Interviewer: The target is a BolA family transcriptional regulator from Acetobacteraceae, possibly just one domain of it: MAENERARRIEAILKEALAPEVVEIHDDSARHAHHAGTRELGGGGETHFNIMVISRRFNGMSRIARHRLVHDLLAQEFSSGLHALSLVLNDKV

The starting design is a 70-residue minibinder: GIYIYYDEENGIIYIRDDDGETYKATSDPDSAEWLKKHEDNLKVFLSDDGKFLYVYDEDNDIVFIFKLLQ

Modelled complex:
Amino acid sequence: MAENERARRIEAILKEALAPEVVEIHDDSARHAHHAGTRELGGGGETHFNIMVISRRFNGMSRIARHRLVHDLLAQEFSSGLHALSLVLNDKV
Amino acid sequence: GIYIYYDEENGIIYIRDDDGETYKATSDPDSAEWLKKHEDNLKVFLSDDGKFLYVYDEDNDIVFIFKLLQ
């Protein structure tokens, strides 16, 4: 029933922390559901996301600082089955 | 330099850094294709705890975070 639950949690986390002008989240997991990495990392689905965030809160932050912030915000998701992210993190359009 | 190999059958990306160290993680094919296409411009960093790999494509302002297998 609760399909896309991780996507909704990620969206909520990013909206709360970054007050973004834009957030786009795409679940890329279903195209290539291979079992080896999934068994090792414990995720059943929603394991790979492409995320784009535009937030003025990123202004003045280095790229390394931005990605570390987002990684820290999503630490629980990485503990519960998230395998990988691609991130585009901009301070303006 | 950085070298990318993708085992599409198993969904495993292999990333070799400038020092010759090889890391592996799961990846969707679109991310793997992107990284292979741009491998000449990537920078790679291991997390402090050694459990994640950060792969930067500075020319396109995109960062990949992979939870490492192993």

Where do they meet?

Designer: The binder's sixth strand pairs with the target's strand at Leu85 and Leu87. Alongside lie a target helix bearing Arg63, Ile64, His67, Arg68 and His71, and nearby Phe78. Another patch surrounds the target's Asp28, His48 and His83. All structures and outcomes here are unverified computed predictions, not measurements.

Interviewer: Taking the best design so far as the baseline, what is the expected outcome of Tyr56Leu?

Designer: Binding is likely much impaired. The binder's Tyr56, on strand five, rests against the target's Arg63. With the smaller leucine, no reliable complex emerges, so that ring may matter in this setting.

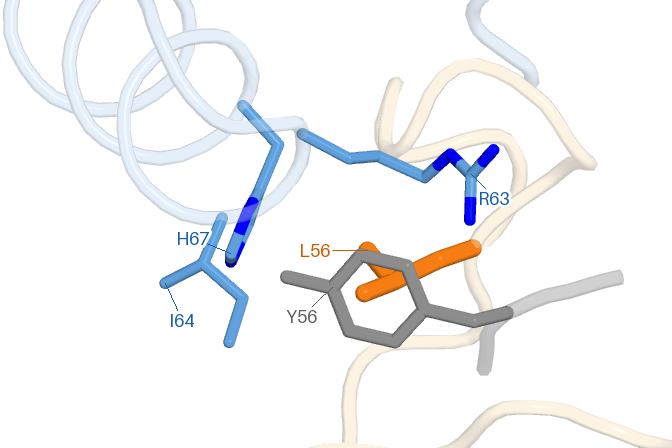
Tyr56Leu laid onto the earlier pose near the target's Arg63, Ile64 and His67, with the old side chain gray, the new one orange and target residues blue. Each close-up shows one of several predicted models, with close polar atoms joined by dashes; the text follows the consensus of the predictions, so the two can differ.

Interviewer: Does Tyr54Leu + Leu69Tyr bind less or more avidly?

Designer: Far less avidly, by prediction, with no dependable placement. The binder's Tyr54, on strand five, contacts the target's His67 and His71 and hydrogen-bonds to the latter, which leucine cannot do. Leu69, in the binder's tail, touches the target's Glu40 and Leu41, so either mutation could be responsible.

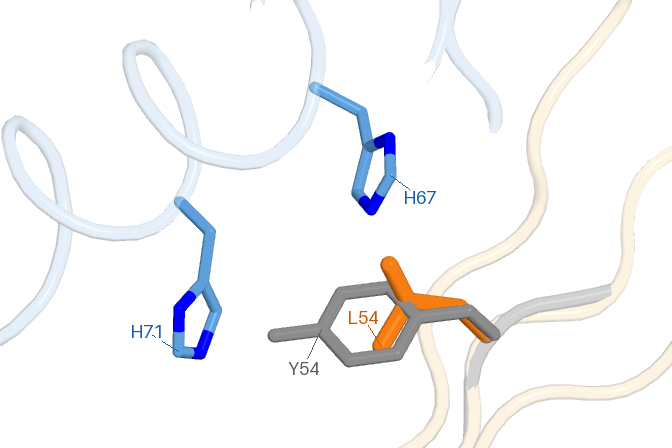
Tyr54Leu beside the target's His67 and His71.

Interviewer: Is Phe52Trp + Tyr56Trp + Ile65Met a better binder?

Designer: No, it is predicted to be far poorer, and its position is uncertain. The binder's Phe52 and Ile65, on neighboring strands, both meet the target's His71 and Phe78. Bulkier rings and a more flexible chain may disturb that fit.

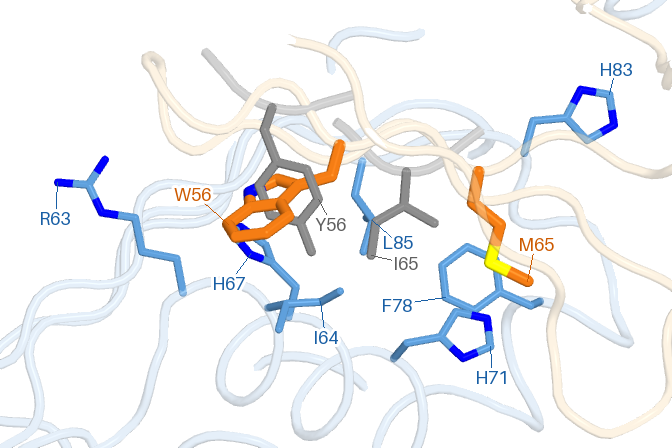
Ile65Met and Tyr56Trp near the target's Arg63, His67, His71 and Phe78.

Interviewer: Would Asn10His + Tyr54Phe + Tyr56Arg bind any differently?

Designer: Yes, much more weakly in the model, which finds no convincing arrangement. The binder's loop residue Asn10 only grazes the target. Likelier causes are Phe54 lacking a hydroxyl for the target's His71, and Arg56 bringing positive charge toward the target's Arg63.

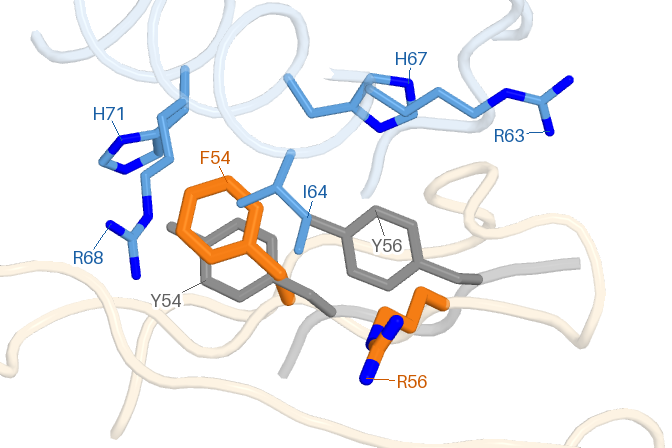
Tyr54Phe and Tyr56Arg near the target's Arg63, His67 and His71.

Interviewer: What's the outcome of Thr26Ile + Asp28Pro + Phe52Tyr?

Designer: A large predicted reduction. On the binder's third strand, Ile26 keeps a backbone bond to the target's His48 but loses threonine's side-chain hydrogen bonds to His48 and His83. Pro28 touches the target's Asp28 and His48, while Tyr52 keeps phenylalanine's partners. The missing hydroxyl at 26 is a plausible cause, though not isolated.

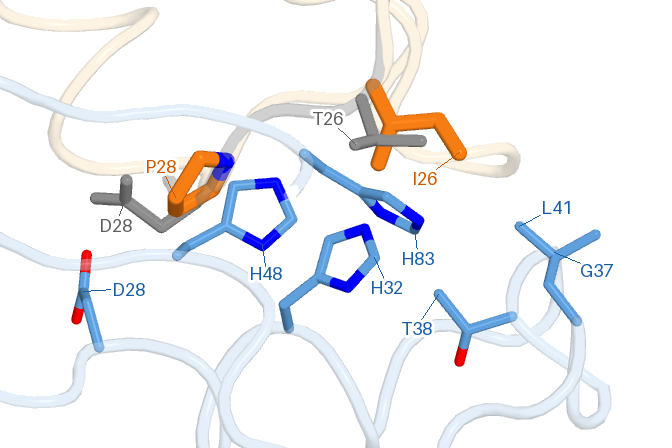
Thr26Ile and Asp28Pro near the target's Asp28, His48 and His83.

Interviewer: Is Glu8Thr + Asp28Ser + Tyr56Met going to bind worse?

Designer: Yes, far worse is the expectation, without a trustworthy pose. The binder's Glu8 has no stable partner. Ser28 removes a loop charge facing the target's own Asp28, which ought to ease repulsion, but Met56 gives up the ring against the target's Arg63. Their effects cannot be separated.

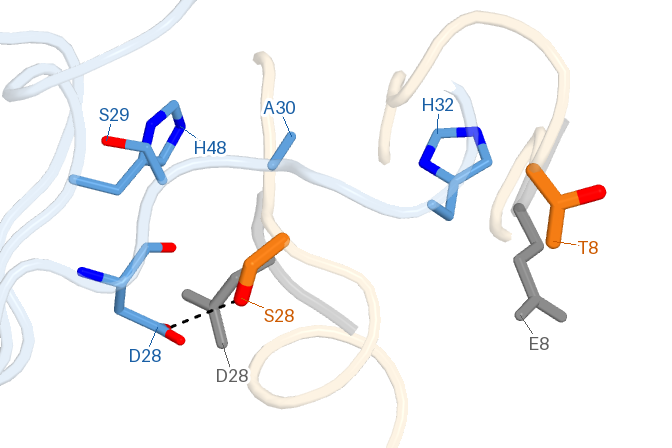
Asp28Ser and Glu8Thr, with the target's Asp28, His32 and His48.

Interviewer: What is expected of Glu9Arg + Thr26Trp + Asp48Ser?

Designer: Likely much impaired binding, with the complex unresolved. The binder's loop residues Glu9 and Asp48 make no lasting contact. Suspicion falls on tryptophan, which replaces a small hydrogen-bonding residue beside the target's His48 and His83.

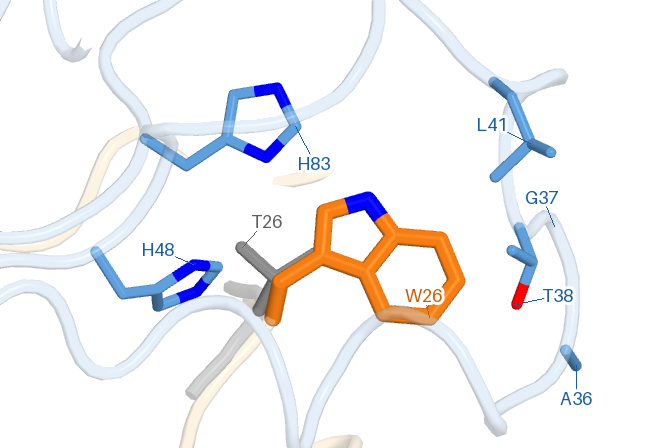
Thr26Trp near the target's Gly37, His48 and His83.

Interviewer: Does Asp28Arg + Phe52His + Glu58Tyr bind less or more avidly?

Designer: Far less avidly, the model suggests, and it cannot place the binder securely. Arginine could complement the target's Asp28, but histidine puts a polar ring against the target's Phe78. The binder's Glu58, in a loop, only brushes the target's Arg63. Which mutation hurts is unclear.

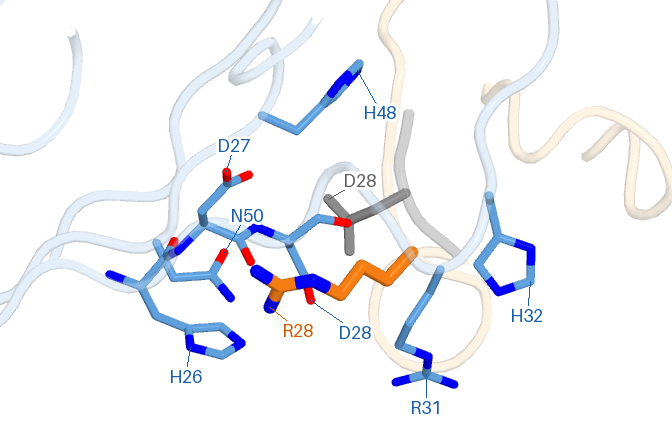
Asp28Arg laid onto the earlier pose near the target's Asp28, Arg31 and His32.

Interviewer: Is Ser31Asp + Asp61Glu + Gln70His a better binder?

Designer: No, it is computed to be much poorer, with no settled pose. The binder's Asp61 forms a salt bridge from a loop to the target's Arg63, and glutamate keeps that charge. Helical Ser31 and terminal Gln70 hardly reach the target. These contacts don't explain the loss.

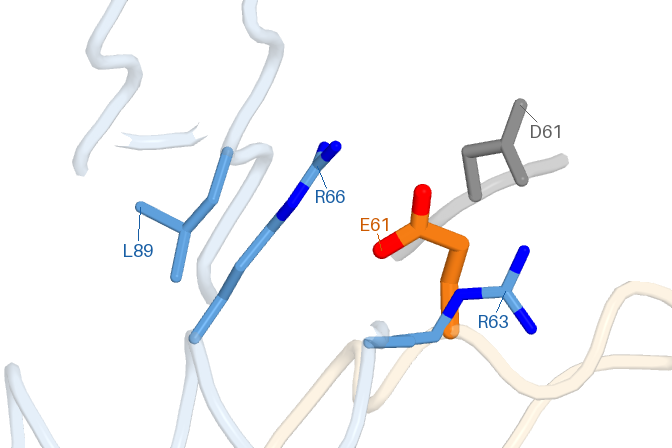
Asp61Glu laid onto the earlier pose near the target's Arg63, Arg66 and Leu89.

Interviewer: Would Val63Gly bind any differently?

Designer: Yes, more strongly by prediction, and it becomes the baseline. This sixth-strand position gives up side-chain contact with the target's His67 and Leu87 but keeps its backbone bond to Leu87. The binder's Phe45 and Tyr54 now reach the target's Ile64, and Tyr54 also meets Arg68. Removing valine may let the sheet settle against the helix, outweighing losses that include the binder's Asp61 salt bridge.

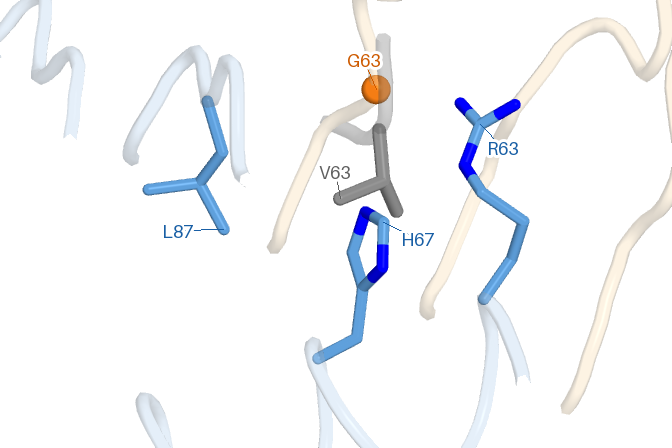
Val63Gly beside the target's Arg63, His67 and Leu87.

Interviewer: What's the outcome of Tyr54Ile + Glu58Leu?

Designer: A predicted reduction. The binder's Ile54 still meets the target's Ile64, His67 and Arg68, but loses both contact and hydrogen bond with His71. Position 58 remains marginal, so the missing tyrosine seems the likelier cause.

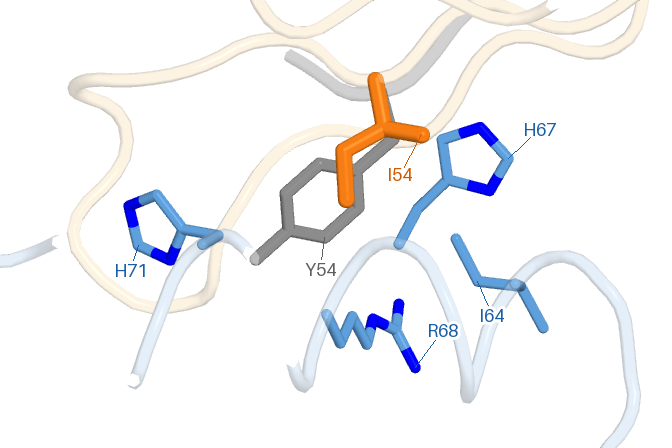
Tyr54Ile with the target's Ile64, His67, Arg68 and His71.

Interviewer: Is Glu9Val + Phe52Met + Glu58Asp going to bind worse?

Designer: No, about equally in the model, so the baseline stays. The binder's Met52 covers the target's His71 and Phe78 as phenylalanine does, suggesting that a flexible hydrophobic chain can serve here. The other mutations are peripheral.

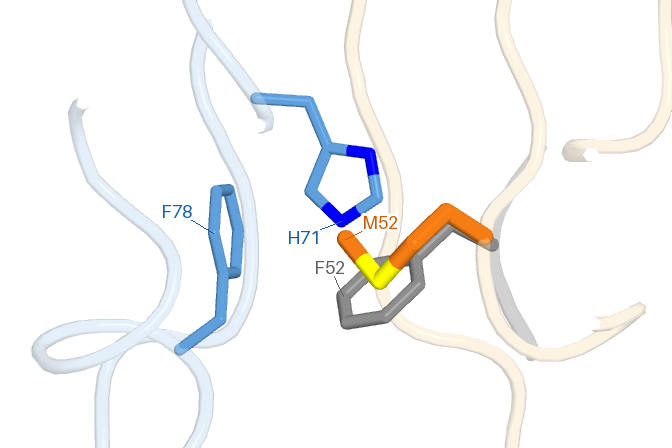
Phe52Met against the target's His71 and Phe78.

Interviewer: What is expected of Asn10Thr + Asn60Lys?

Designer: Likely comparable binding, and neither mutation is kept. The binder's Thr10 makes a backbone bond with the target's Ala36, with no evident overall gain. Loop position 60 bonds to the target's Arg63 through its backbone, which lysine preserves.

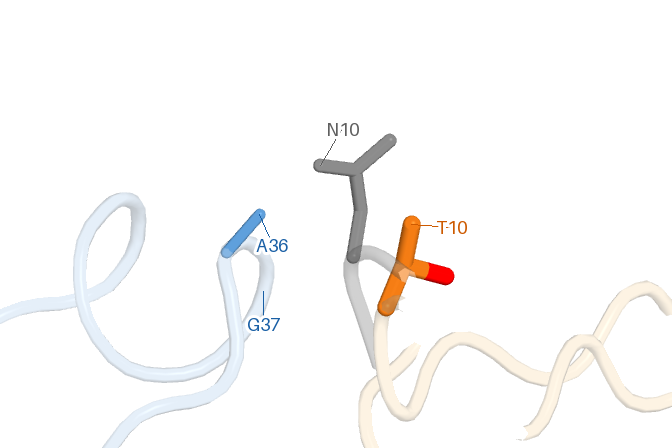
Asn10Thr near the target's Ala36 and Gly37.

Interviewer: Does Glu9His + Tyr54Met bind less or more avidly?

Designer: Far less avidly, as modelled. The binder's His9 has no steady partner. Met54 reaches the same helix residues as tyrosine but lacks the hydrogen bond to the target's His71, and the binder's Asp57 and Ile62 lose backbone bonds to the target's Arg63. Nonpolar contact alone seems insufficient at 54.

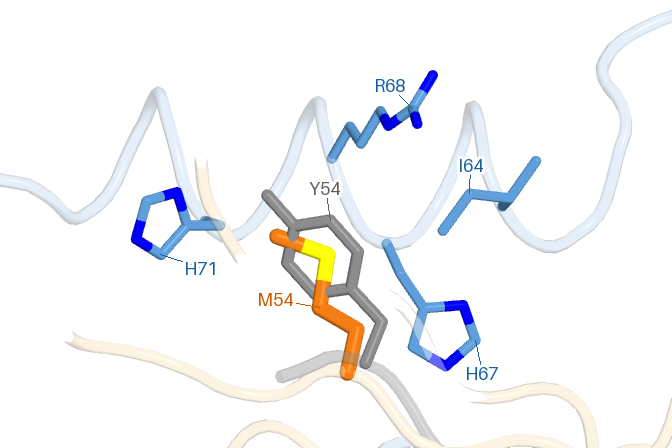
Tyr54Met with the target's Ile64, His67, Arg68 and His71.

Interviewer: Is Asp28Ser + Ile62Lys a better binder?

Designer: Yes, it is predicted to be better, and both mutations join the baseline. The binder's Ser28 replaces repulsion from the target's Asp28 with a hydrogen bond, and its backbone bonds to the target's His32. Lys62, in a loop, loses contact with the target's Val88, which the binder's Asp61 picks up. Charge relief is an appealing explanation, but it is not isolated, and Ser28 also appears in an earlier losing combination.

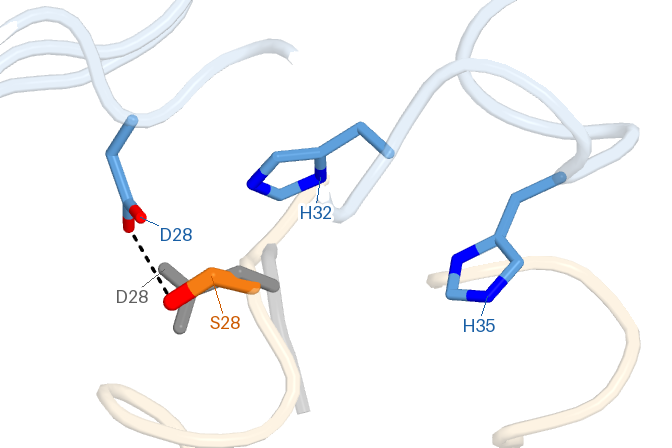
Asp28Ser near the target's Asp28, His32 and His35.

Interviewer: Would Ile12Val + Asp57Phe bind any differently?

Designer: Yes, the prediction is weaker binding. On the binder's second strand, Val12 loses a faint contact with the target's Gly37. Phe57, on strand five, keeps the backbone bond to the target's Arg63 but adds no packing. The binder's Tyr54 and Tyr56 lose the target's Ile64 and His67 respectively, suggesting an indirect shift.

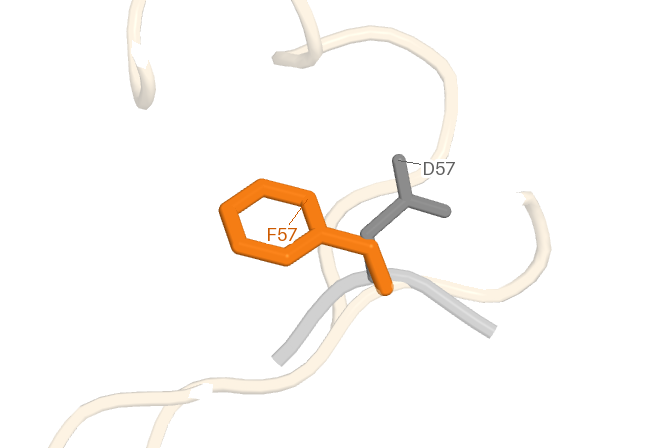
Asp57Phe, with no target residue close enough to be drawn.

Interviewer: What's the outcome of Phe52Gln + Asp61Trp?

Designer: A large computed reduction. The binder's Gln52 hydrogen-bonds to the target's His71 but leaves Phe78. Trp61 trades contact with the target's Val88 and a hydrogen bond to Asn90 for glancing touches. Both mutations plausibly cost something.

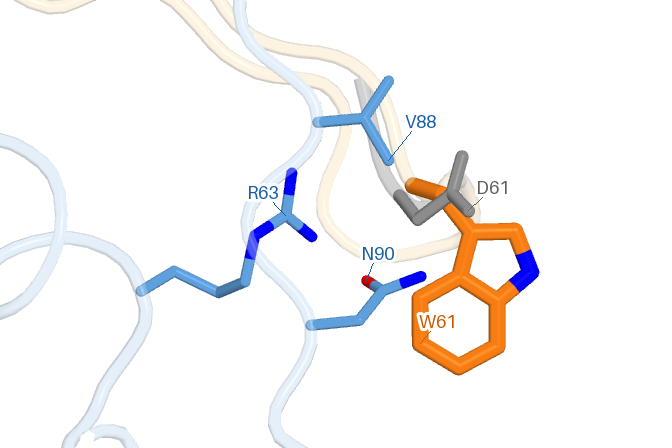
Asp61Trp near the target's Arg63, Val88 and Asn90.

Interviewer: Is Phe64Gly + Phe66Tyr going to bind worse?

Designer: Yes, it is expected to bind far worse. These sixth-strand phenylalanines lie against the target's Ser86 and Ala84, and both contacts disappear. The binder's Thr26 also loses a hydrogen bond to the target's His48. The strand pairing may need this side-chain support.

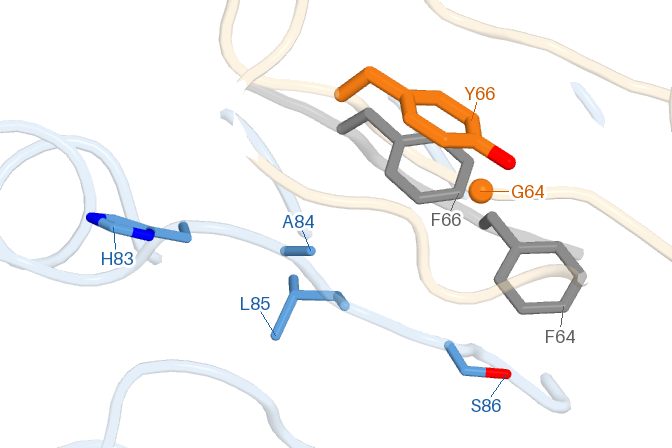
Phe64Gly and Phe66Tyr near the target's Ala84, Leu85 and Ser86.

Interviewer: What is expected of Thr26Ser + Ser31Met + Tyr56Leu?

Designer: Likely improved binding, and all three are kept. The binder's Ser26 retains the bonds to the target's His48 and adds one to His83, while leaving Gly37. Where Ser31 only skims the target's Ser86, Met31 nestles against His48, Ala84 and Leu85. Leu56 keeps tyrosine's contacts with the target's Arg63, Ile64 and His67. Alone in the starting design it is strongly disfavored, so its effect apparently depends on the surrounding mutations. None can take sole credit.

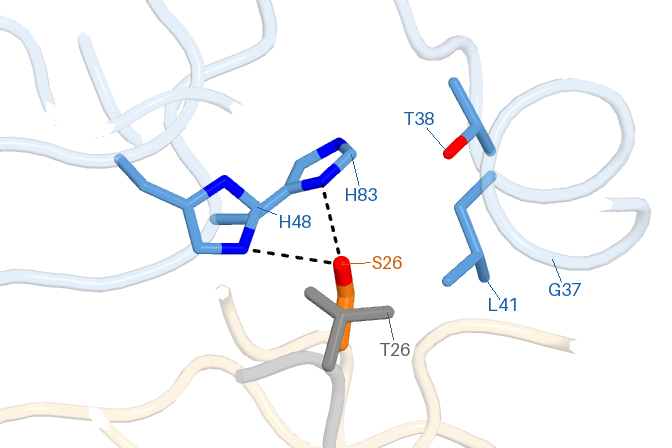
Thr26Ser near the target's Gly37, His48 and His83.

Interviewer: Which design is best overall?

Designer: This last one, with a confidently modelled interface and far better predicted binding than the start. It carries Thr26Ser + Asp28Ser + Ser31Met + Tyr56Leu + Ile62Lys + Val63Gly: GIYIYYDEENGIIYIRDDDGETYKASSSPDMAEWLKKHEDNLKVFLSDDGKFLYVLDEDNDKGFIFKLLQ

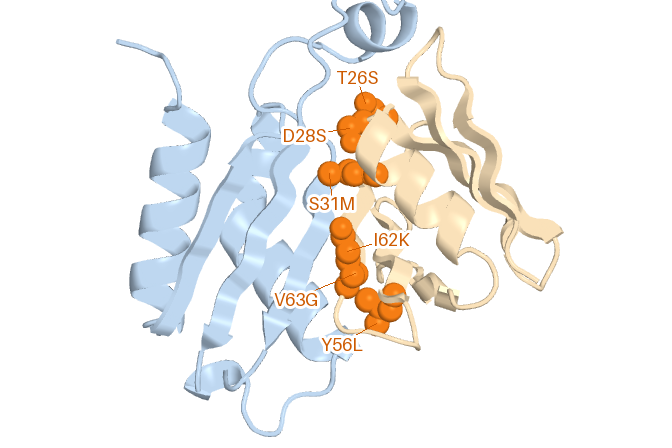
The final complex, with the target pale blue, the binder pale orange and side chains that differ from the start as orange spheres.

Interviewer: What does this target want from a binder?

Designer: The predictions favor backbone pairing from binder positions 63, 65 and 67 to the target's Leu87, Leu85 and His83, with Phe64, Ile65 and Phe66 providing packing. Glycine at 63 is the only gain traced to a single mutation.

Facing the target's helix, they favor tyrosine at 54 to hydrogen-bond with His71, and phenylalanine or methionine at 52 to cover Phe78. Position 56 lies against the target's Arg63 and accepts leucine in the final setting. Around the target's His48 and Asp28, they favor small hydroxyl side chains at 26 and 28, with methionine at 31.

They argue against replacing the binder's Tyr54, polar residues at 52, bulky hydrophobics at 26 or 61, stripping the sixth strand's phenylalanines, and negative charge facing the target's Asp28. Most of that evidence comes from combined mutations, so each individual preference remains an inference.